A leucine on a short stretch of helix marks the site that this nanobody (VHH) is designed to cover, with polar helix residues around it and a β-strand running nearby. The target is the bacterial UPF0125 protein DKW60_10090.

Target sequence: METLDNNTTTSVTPEIGVELVYALPEHQTLLSFMVPQGTTVEQAISLSGIQEHYPELDLSTLKTGLFGKVAPRTQVLREKDRIELYRPLLADPKEVRKQRAEAGKKMKKGGAS

Starting nanobody: EVQLVESGGGLVQPGRSLTLSCAASGFTFSTSVMGWYRQAPGKQRELVAAIGSYGTAYADSVKGRFTISRDNAKNSIYLQMNSLRPEDTALYYCAKLTLEYLYPYHYSAKYYWGQGTQVTVSS

Backbone model:
Amino acid sequence: METLDNNTTTSVTPEIGVELVYALPEHQTLLSFMVPQGTTVEQAISLSGIQEHYPELDLSTLKTGLFGKVAPRTQVLREKDRIELYRPLLADPKEVRKQRAEAGKKMKKGGAS
Amino acid sequence: EVQLVESGGGLVQPGRSLTLSCAASGFTFSTSVMGWYRQAPGKQRELVAAIGSYGTAYADSVKGRFTISRDNAKNSIYLQMNSLRPEDTALYYCAKLTLEYLYPYHYSAKYYWGQGTQVTVSS
């Protein structure tokens, strides 16, 4: 028998609910867990428990996002945020230049498209 | 089998310090996520501090006063509690995060709990 929440406990608890997803080409791992209010993306990744499923993965180096767009690991999380971990990308000079060019589309080197 | 054994609780005066310890066994310790939770009379159990393989997090109410640490060689975590206040009075639980399988590729965090160690801060 489920007991109805008495409501009276204020929801000012110091914890927030977040999700973490790690996607591989053929499958993904989705976790739901709680972290303290004020937790950053970096902290939440280390606290998610995903390391036990991927003991060989270097969690501290993965590219990260929130809701499908790249986000800094220092970003503070909010209730119901979804952290996205992307597969490791080795530092390929062409990939780095490509990413920088897209972020800083100030030069006309590519203006001719 | 996961086993968590807390120690180090006691009665202390405000402003003093305590160190809690939790000895763990039954799982791969170095990749685990562990933490300290507390439950004060009349309140819900709340996270105090958590530690993963490389990162930590703290409740706002204890930041700057409490420090969680782990010693992988001793399969133990610790909670250094400085500048204790009466509102820190609670039963403190060691916790180990476990990922519970729900359905393919979906997991939810669940916790194993120790028995708890009482910390009482009073004049």
């Amino acid at each position: 028998m489920e007991t109805l929440d008495n409501n009276t406990t204020t929801s000012v608890t110091p914890e927030i609910g977040v999700e973490l997803v790690y996607a591989l080409p053929e499958h993904q791992t989705l976790l739901s867990f709680m972290v303290p209010q004020g937790t950053t993306v970096e902290q939440a990744i280390s606290l998610s428990g995903i390391q036990e499923h991927y003991p060989e993965l270097d969690l501290s180096t993965l590219k990260t996002g929130l809701f499908g767009k790249v986000a800094p690991r220092t970003q503070v999380l909010r209730e119901k945020d979804r952290i996205e971990l992307y597969r490791p990308l080795l530092a390929d000079p062409k990939e780095v230049r490509k990413q920088r060019a897209e972020a800083g589309k100030k030069m006309k080197k590519g203006g001719a498209s | 089998e996961v086993q968590l054994v807390e120690s180090g609780g006691g009665l202390v005066q405000p402003g003093r310090s305590l160190t809690l310890s939790c000895a763990a066994s039954g799982f791969t310790f170095s990749t685990s996520v562990m933490g300290w939770y507390r439950q004060a009379p009349g309140k819900q159990r709340e996270l105090v501090a958590a530690i993963g393989s490389y990162g930590t997090a703290y409740a706002d109410s204890v930041k700057g006063r409490f420090t969680i640490s782990r010693d992988n060689a001793k399969n133990s975590i610790y909670l250094q509690m400085n500048s204790l206040r009466p509102e820190d009075t609670a039963l403190y639980y060691c916790a180990k995060l476990t990922l519970e399988y729900l359905y393919p590729y979906h997991y939810s965090a669940k916790y194993y709990w120790g028995q708890g160690t009482q910390v009482t801060v009073s004049s």

All structures and binding effects here are computed rather than measured, so they may be mistaken. Residues are numbered sequentially along each chain, without an antibody scheme. Each variant is made from, and compared with, the best design so far, called the incumbent.

## Variant 1: Y101R

Up, down or flat: how does Y101R affect binding?

Prediction: Up, and the change is carried forward. Position 101 lies in CDR3, where neither tyrosine nor arginine keeps a steady contact with the target. Elsewhere, binder T31 gains a contact with target E52, and binder Y105 loses one with target Q28. A positive charge may suit this acidic target at a distance, but the contacts do not explain the gain.

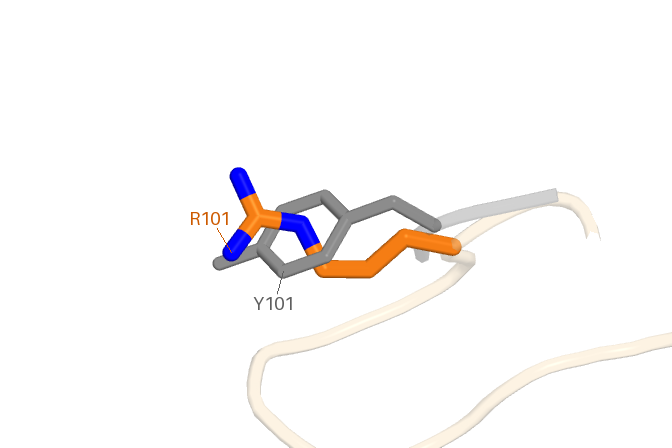
Y101R, with the old side chain gray and the new one orange; target residues, blue in close-ups, are too distant to appear here. Only one of the repeated predictions is pictured each time, with dashes for its possible hydrogen bonds; the text counts only contacts that most of the models share.

## Variant 2: S53H

Compared with the incumbent, does S53H improve binding?

Prediction: No, binding declines, and serine stays. In CDR2, the serine only grazes target S46 and Q51. Histidine settles against Q51, but binder T31 loses its contact with target E52. The larger ring may disturb the way neighboring CDR1 meets the target.

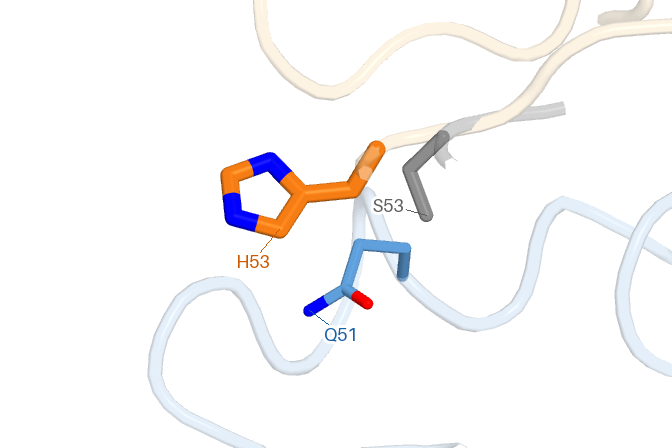
S53H beside target Q51.

## Variant 3: L97W

Is L97W an upgrade?

Prediction: No, a downgrade. This CDR3 leucine lightly brushes target L47, S48, G49 and E52. Tryptophan adds a hydrogen bond to the backbone of target L47, yet binder T31 parts from target Q51 and E52, and binder Y54 from target S60. The bulky indole probably pushes the other loops out of place, costing more than its bond returns.

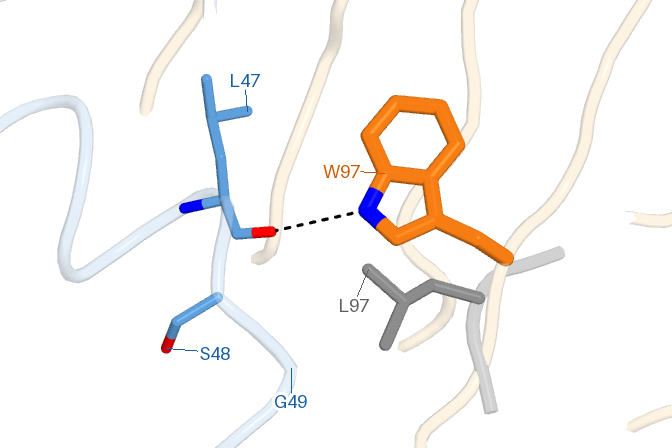
L97W with target L47, S48 and G49.

## Variant 4: Y105L

In which direction does Y105L shift affinity?

Prediction: Neither; affinity is likely unchanged, and the incumbent keeps its tyrosine. In CDR3, Y105 rests on target H27 and forms a backbone hydrogen bond with target L30. Leucine preserves both and also reaches target Q28. The aromatic ring therefore seems dispensable when another side chain can supply similar packing.

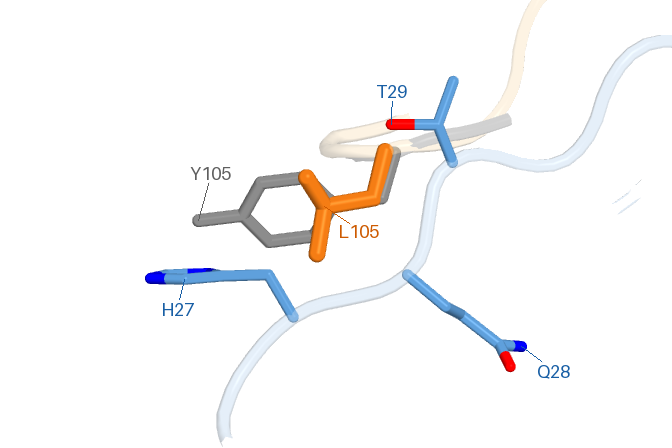
Y105L with target H27, Q28 and T29.

## Variant 5: K110Y

Does K110Y send binding up or down, or leave it flat?

Prediction: Sharply down, so lysine is retained. K110, in CDR3, has no lasting contact with the target, and the tyrosine variant cannot be placed on the target with any confidence. Exchanging a flexible, charged side chain for an aromatic one might alter the loop's shape, but there are no contacts to confirm this.

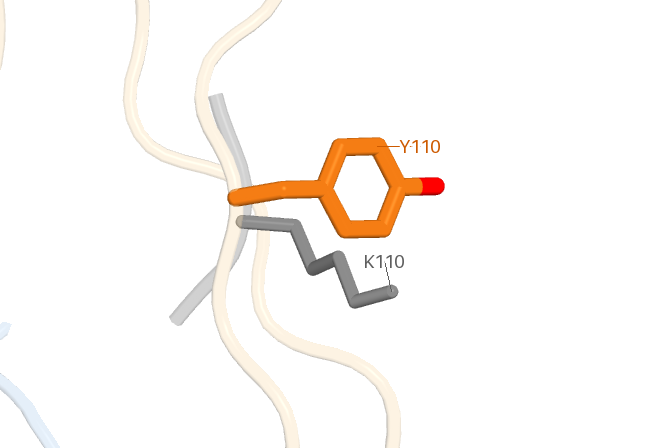
K110Y laid onto the incumbent's pose, with no target residue near enough to draw.

## Variant 6: T31P

Does the T31P version bind better than the incumbent?

Prediction: No, it binds less well. The CDR1 threonine lies against target Q51, E52 and P55, and proline gives up P55. Binder S32 gains a hydrogen bond to target E52, while binder S53 gains a backbone bond to target S46 and a contact with Q51. Since these additions do not rescue the variant, the cost may lie in proline's rigid backbone and missing amide hydrogen, or in the lost packing.

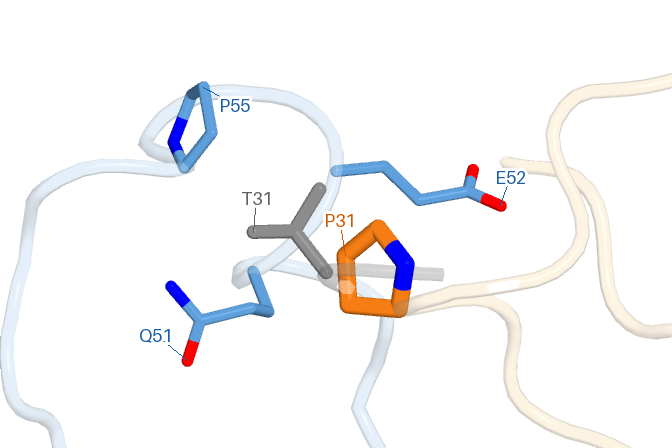
T31P with target Q51, E52 and P55.

## Variant 7: Y107T

Would Y107T be an upgrade?

Prediction: No, a step down. Y107 in CDR3 lays its ring against target T29 and H53, while its backbone pairs with target L30 and S32 like a strand joining a sheet. Threonine keeps the L30 bond and touches target L31, but loses the rest.

The loss spreads along the loop: binder Y105 drops its backbone bond to target L30, and binder A109 separates from target S32 and F33. The tyrosine side chain apparently helps hold this whole segment against the target strand.

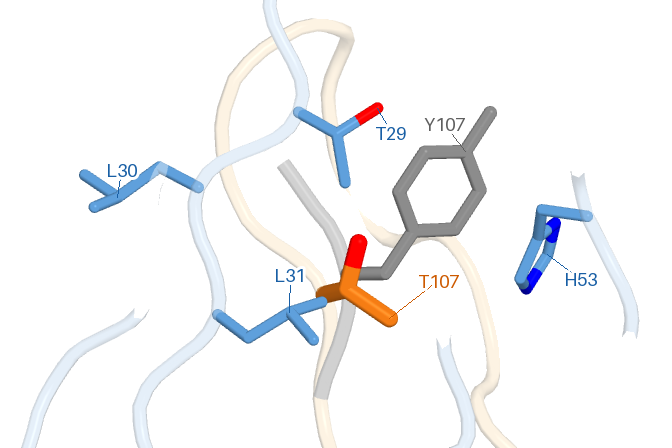
Y107T with target T29, L30, L31 and H53.

## Variant 8: H106F

Which way does H106F move affinity for the target?

Prediction: Downward; affinity likely drops, and histidine stays. This CDR3 residue leans on target L30 and hydrogen-bonds to target S32. Phenylalanine keeps the packing but has no polar atom for the bond. The penalty may come from setting a larger, wholly nonpolar ring beside the serine hydroxyl, rather than from the missing bond alone.

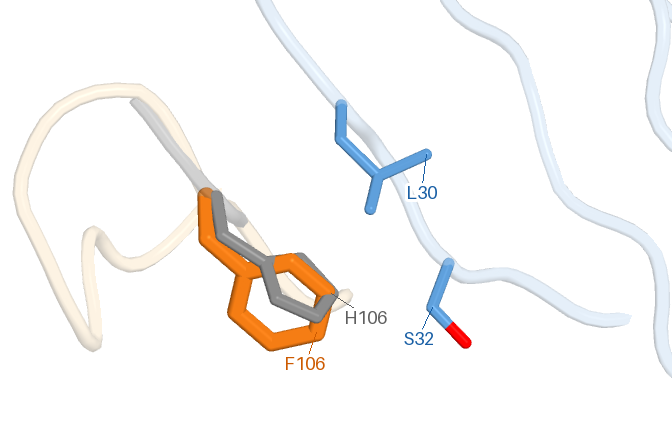
H106F with target L30 and S32.

## Variant 9: T31R

Up, down or flat: what does T31R do to binding?

Prediction: Flat, so the incumbent stands. Arginine touches target Q51, E52 and P55 just as threonine does, and forms no salt bridge with E52 despite its charge. This CDR1 position seems tolerant of size, which supports the idea that proline's difficulty is particular to its shape.

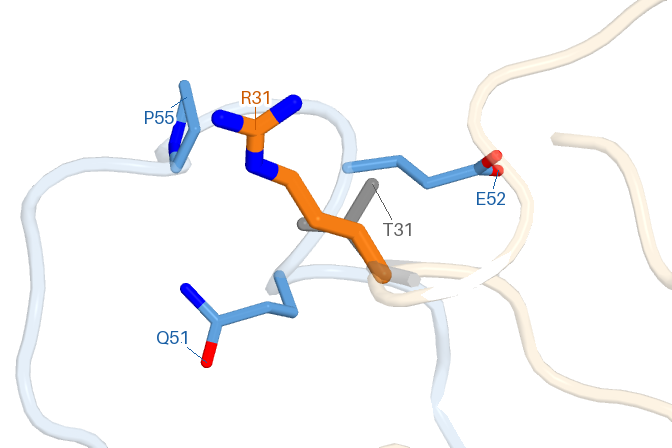
T31R with target Q51, E52 and P55.

## Variant 10: G55A

Measured against the incumbent, does G55A improve predicted binding?

Prediction: Yes, binding improves, and the incumbent becomes Y101R+G55A. The CDR2 glycine hydrogen-bonds through its backbone to target S46. Alanine keeps that bond and brings a methyl group against target Q43, although binder Y54 loses touch with target S60. The methyl plausibly fills a small gap beside the helix, and it may also steady the loop.

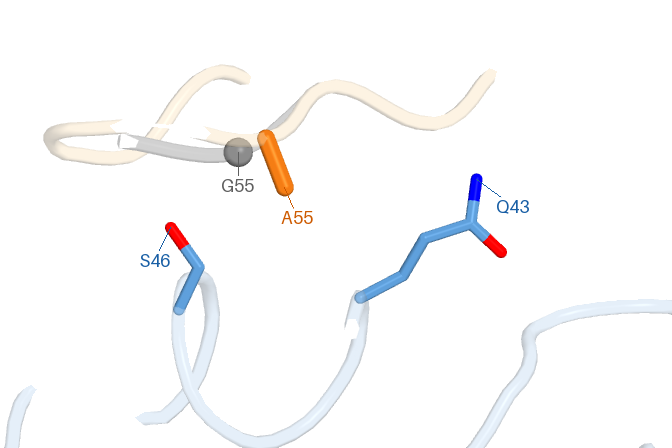
G55A with target Q43 and S46.

## Variant 11: Y54T

Does Y54T count as an upgrade?

Prediction: No, more of a sidegrade, and it is not adopted. Y54 in CDR2 spreads over target E42, S46 and L59, with a hydrogen bond to E42 and a backbone bond to S46. Threonine retains the backbone bond and trades the rest for a side-chain hydrogen bond to S46. Either the new bond compensates, or the ring's broad contact is worth less than it looks.

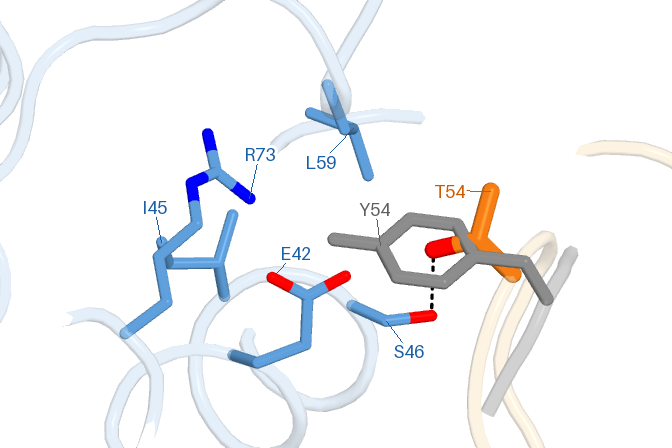
Y54T with target E42, I45, S46, L59 and R73.

## Variant 12: K96N

In which direction does K96N shift affinity?

Prediction: Downward; affinity is expected to fall, so lysine remains. At the base of CDR3, K96 forms a salt bridge with target E52. Asparagine, shorter and uncharged, holds no steady contact with the target. Losing the charge pair is the simplest explanation.

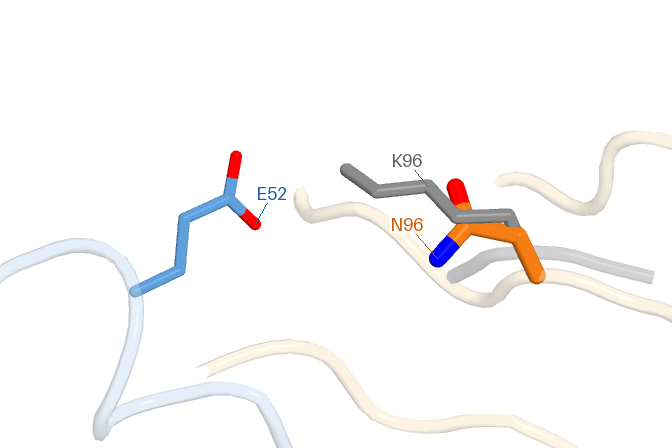
K96N beside target E52.

## Variant 13: L99Y

Is binding up, down or flat with L99Y?

Prediction: Up, making Y101R+G55A+L99Y the incumbent. The CDR3 leucine contacts target L31, G49 and H53. Tyrosine stays on L31, exchanges the others for target F33 and S48, and hydrogen-bonds to the S48 backbone. Binder Y105 also regains target Q28, while binder A50 leaves target L47 and binder Y107 leaves target H53.

Tyrosine seems well matched to this spot between strand and helix, offering a ring to the hydrophobic side chains and a hydroxyl to the polar backbone.

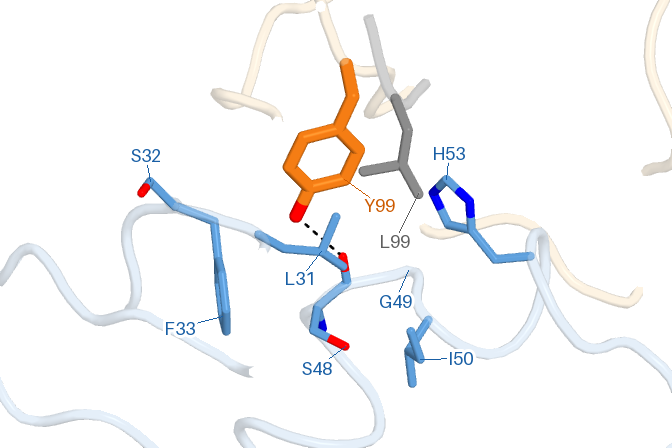
L99Y among target residues including L31, F33, S48, G49 and H53.

## Variant 14: G52A

Does the G52A version bind the target better than the incumbent does?

Prediction: No, binding weakens, and glycine stays. This CDR2 residue only skims target S46 and L47, whereas alanine presses on both. Binder S53 then loses its backbone bond to S46, and binder Y54 loses its hydrogen bond and packing with target E42. The loop probably passes so near the helix that even a methyl group acts as a wedge.

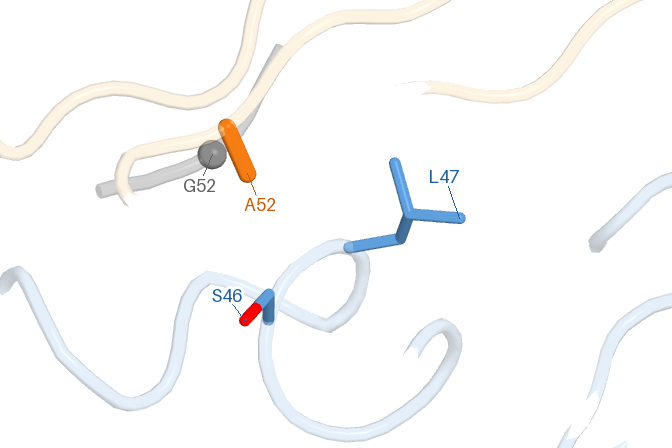
G52A with target S46 and L47.

## Variant 15: A55Q

Is A55Q an upgrade?

Prediction: No, a severe downgrade. Glutamine keeps alanine's contact with target Q43 and its backbone bond to target S46, and adds packing against target E42 and S46. However, binder Y54 loses its hydrogen bond to E42, and binder Y99 comes away from target F33.

Y54T gives up that E42 bond without an evident penalty, so its loss is unlikely to be the whole cause. More likely, a gap that suits a methyl cannot take a long polar side chain without shifting the binder.

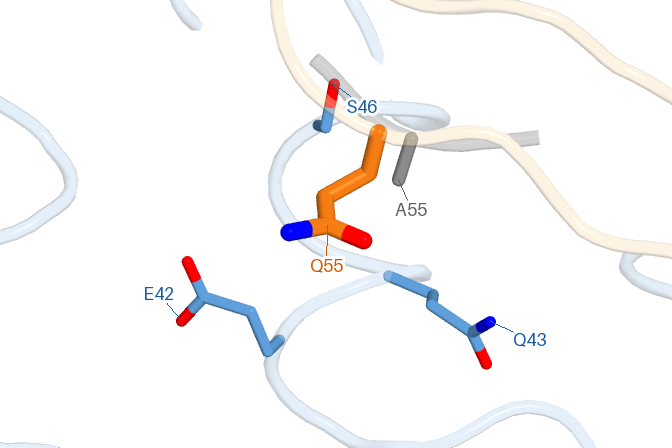
A55Q with target E42, Q43 and S46.

## Variant 16: H106T

Which way does H106T shift affinity?

Prediction: Neither way; affinity likely holds, and the incumbent is unchanged. Threonine gives up histidine's hydrogen bond to target S32 and makes only glancing contact with target L30, so neither interaction appears essential. Read alongside H106F, this suggests that the position accepts a small polar residue more readily than a bulky nonpolar one.

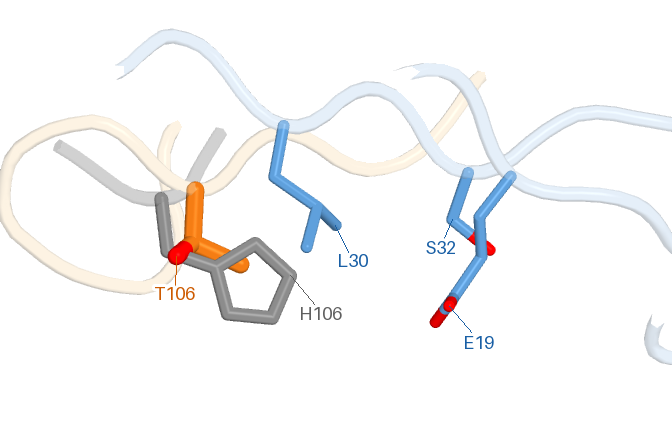
H106T with target E19, L30 and S32.

## Variant 17: V33F

Up, down or flat: how does binding respond to V33F?

Prediction: Far down, and valine is kept. This CDR1 residue sits against target L47, the leucine that marks the site. Phenylalanine touches the same leucine, and binder S53 even gains a backbone-to-backbone bond with target S46. The contacts do not account for so large a drop, though the ring may overfill a space that valine fits.

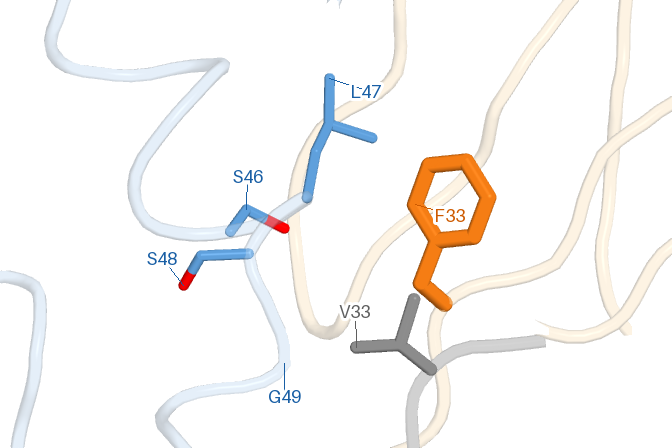
V33F with target S46, L47, S48 and G49.

## The resulting design

The best design overall is Y101R+G55A+L99Y. It is predicted to bind far better than the starting nanobody, and its interface is modelled with confidence.

Final sequence: EVQLVESGGGLVQPGRSLTLSCAASGFTFSTSVMGWYRQAPGKQRELVAAIGSYATAYADSVKGRFTISRDNAKNSIYLQMNSLRPEDTALYYCAKLTYERLYPYHYSAKYYWGQGTQVTVSS

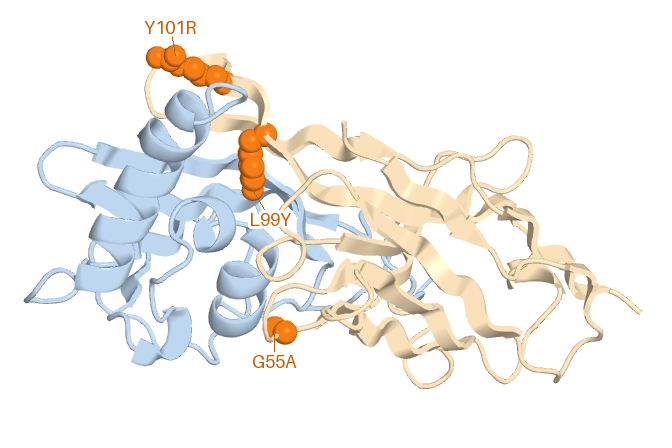
The final complex, with the target pale blue, the binder pale orange and the side chains of Y101R+G55A+L99Y as orange spheres.

## What this target wants

Along the target strand from L30 to S32, the predictions favor backbone pairing with binder residues 105, 107 and 109, supported by tyrosine at 107. They also favor tyrosine at binder 99, linking target L31 and F33 to the S48 backbone, and lysine at binder 96, opposite target E52. Away from direct contact, arginine at binder 101 and lysine at 110 both fare better than tyrosine, for reasons that remain unclear.

Against the target helix carrying Q43, S46 and L47, the predictions favor small binder residues: valine at 33, glycine at 52 and alanine at 55. There is more freedom elsewhere, since T31R, Y54T, Y105L and H106T each leave modelled binding about the same.

The changes to avoid are added bulk at binder 33, 52, 53 and 97, glutamine at 55, proline at 31 and phenylalanine at 106. Several of these create new contacts and still lower predicted binding, so each added contact has to be weighed against what it disturbs in the surrounding loops.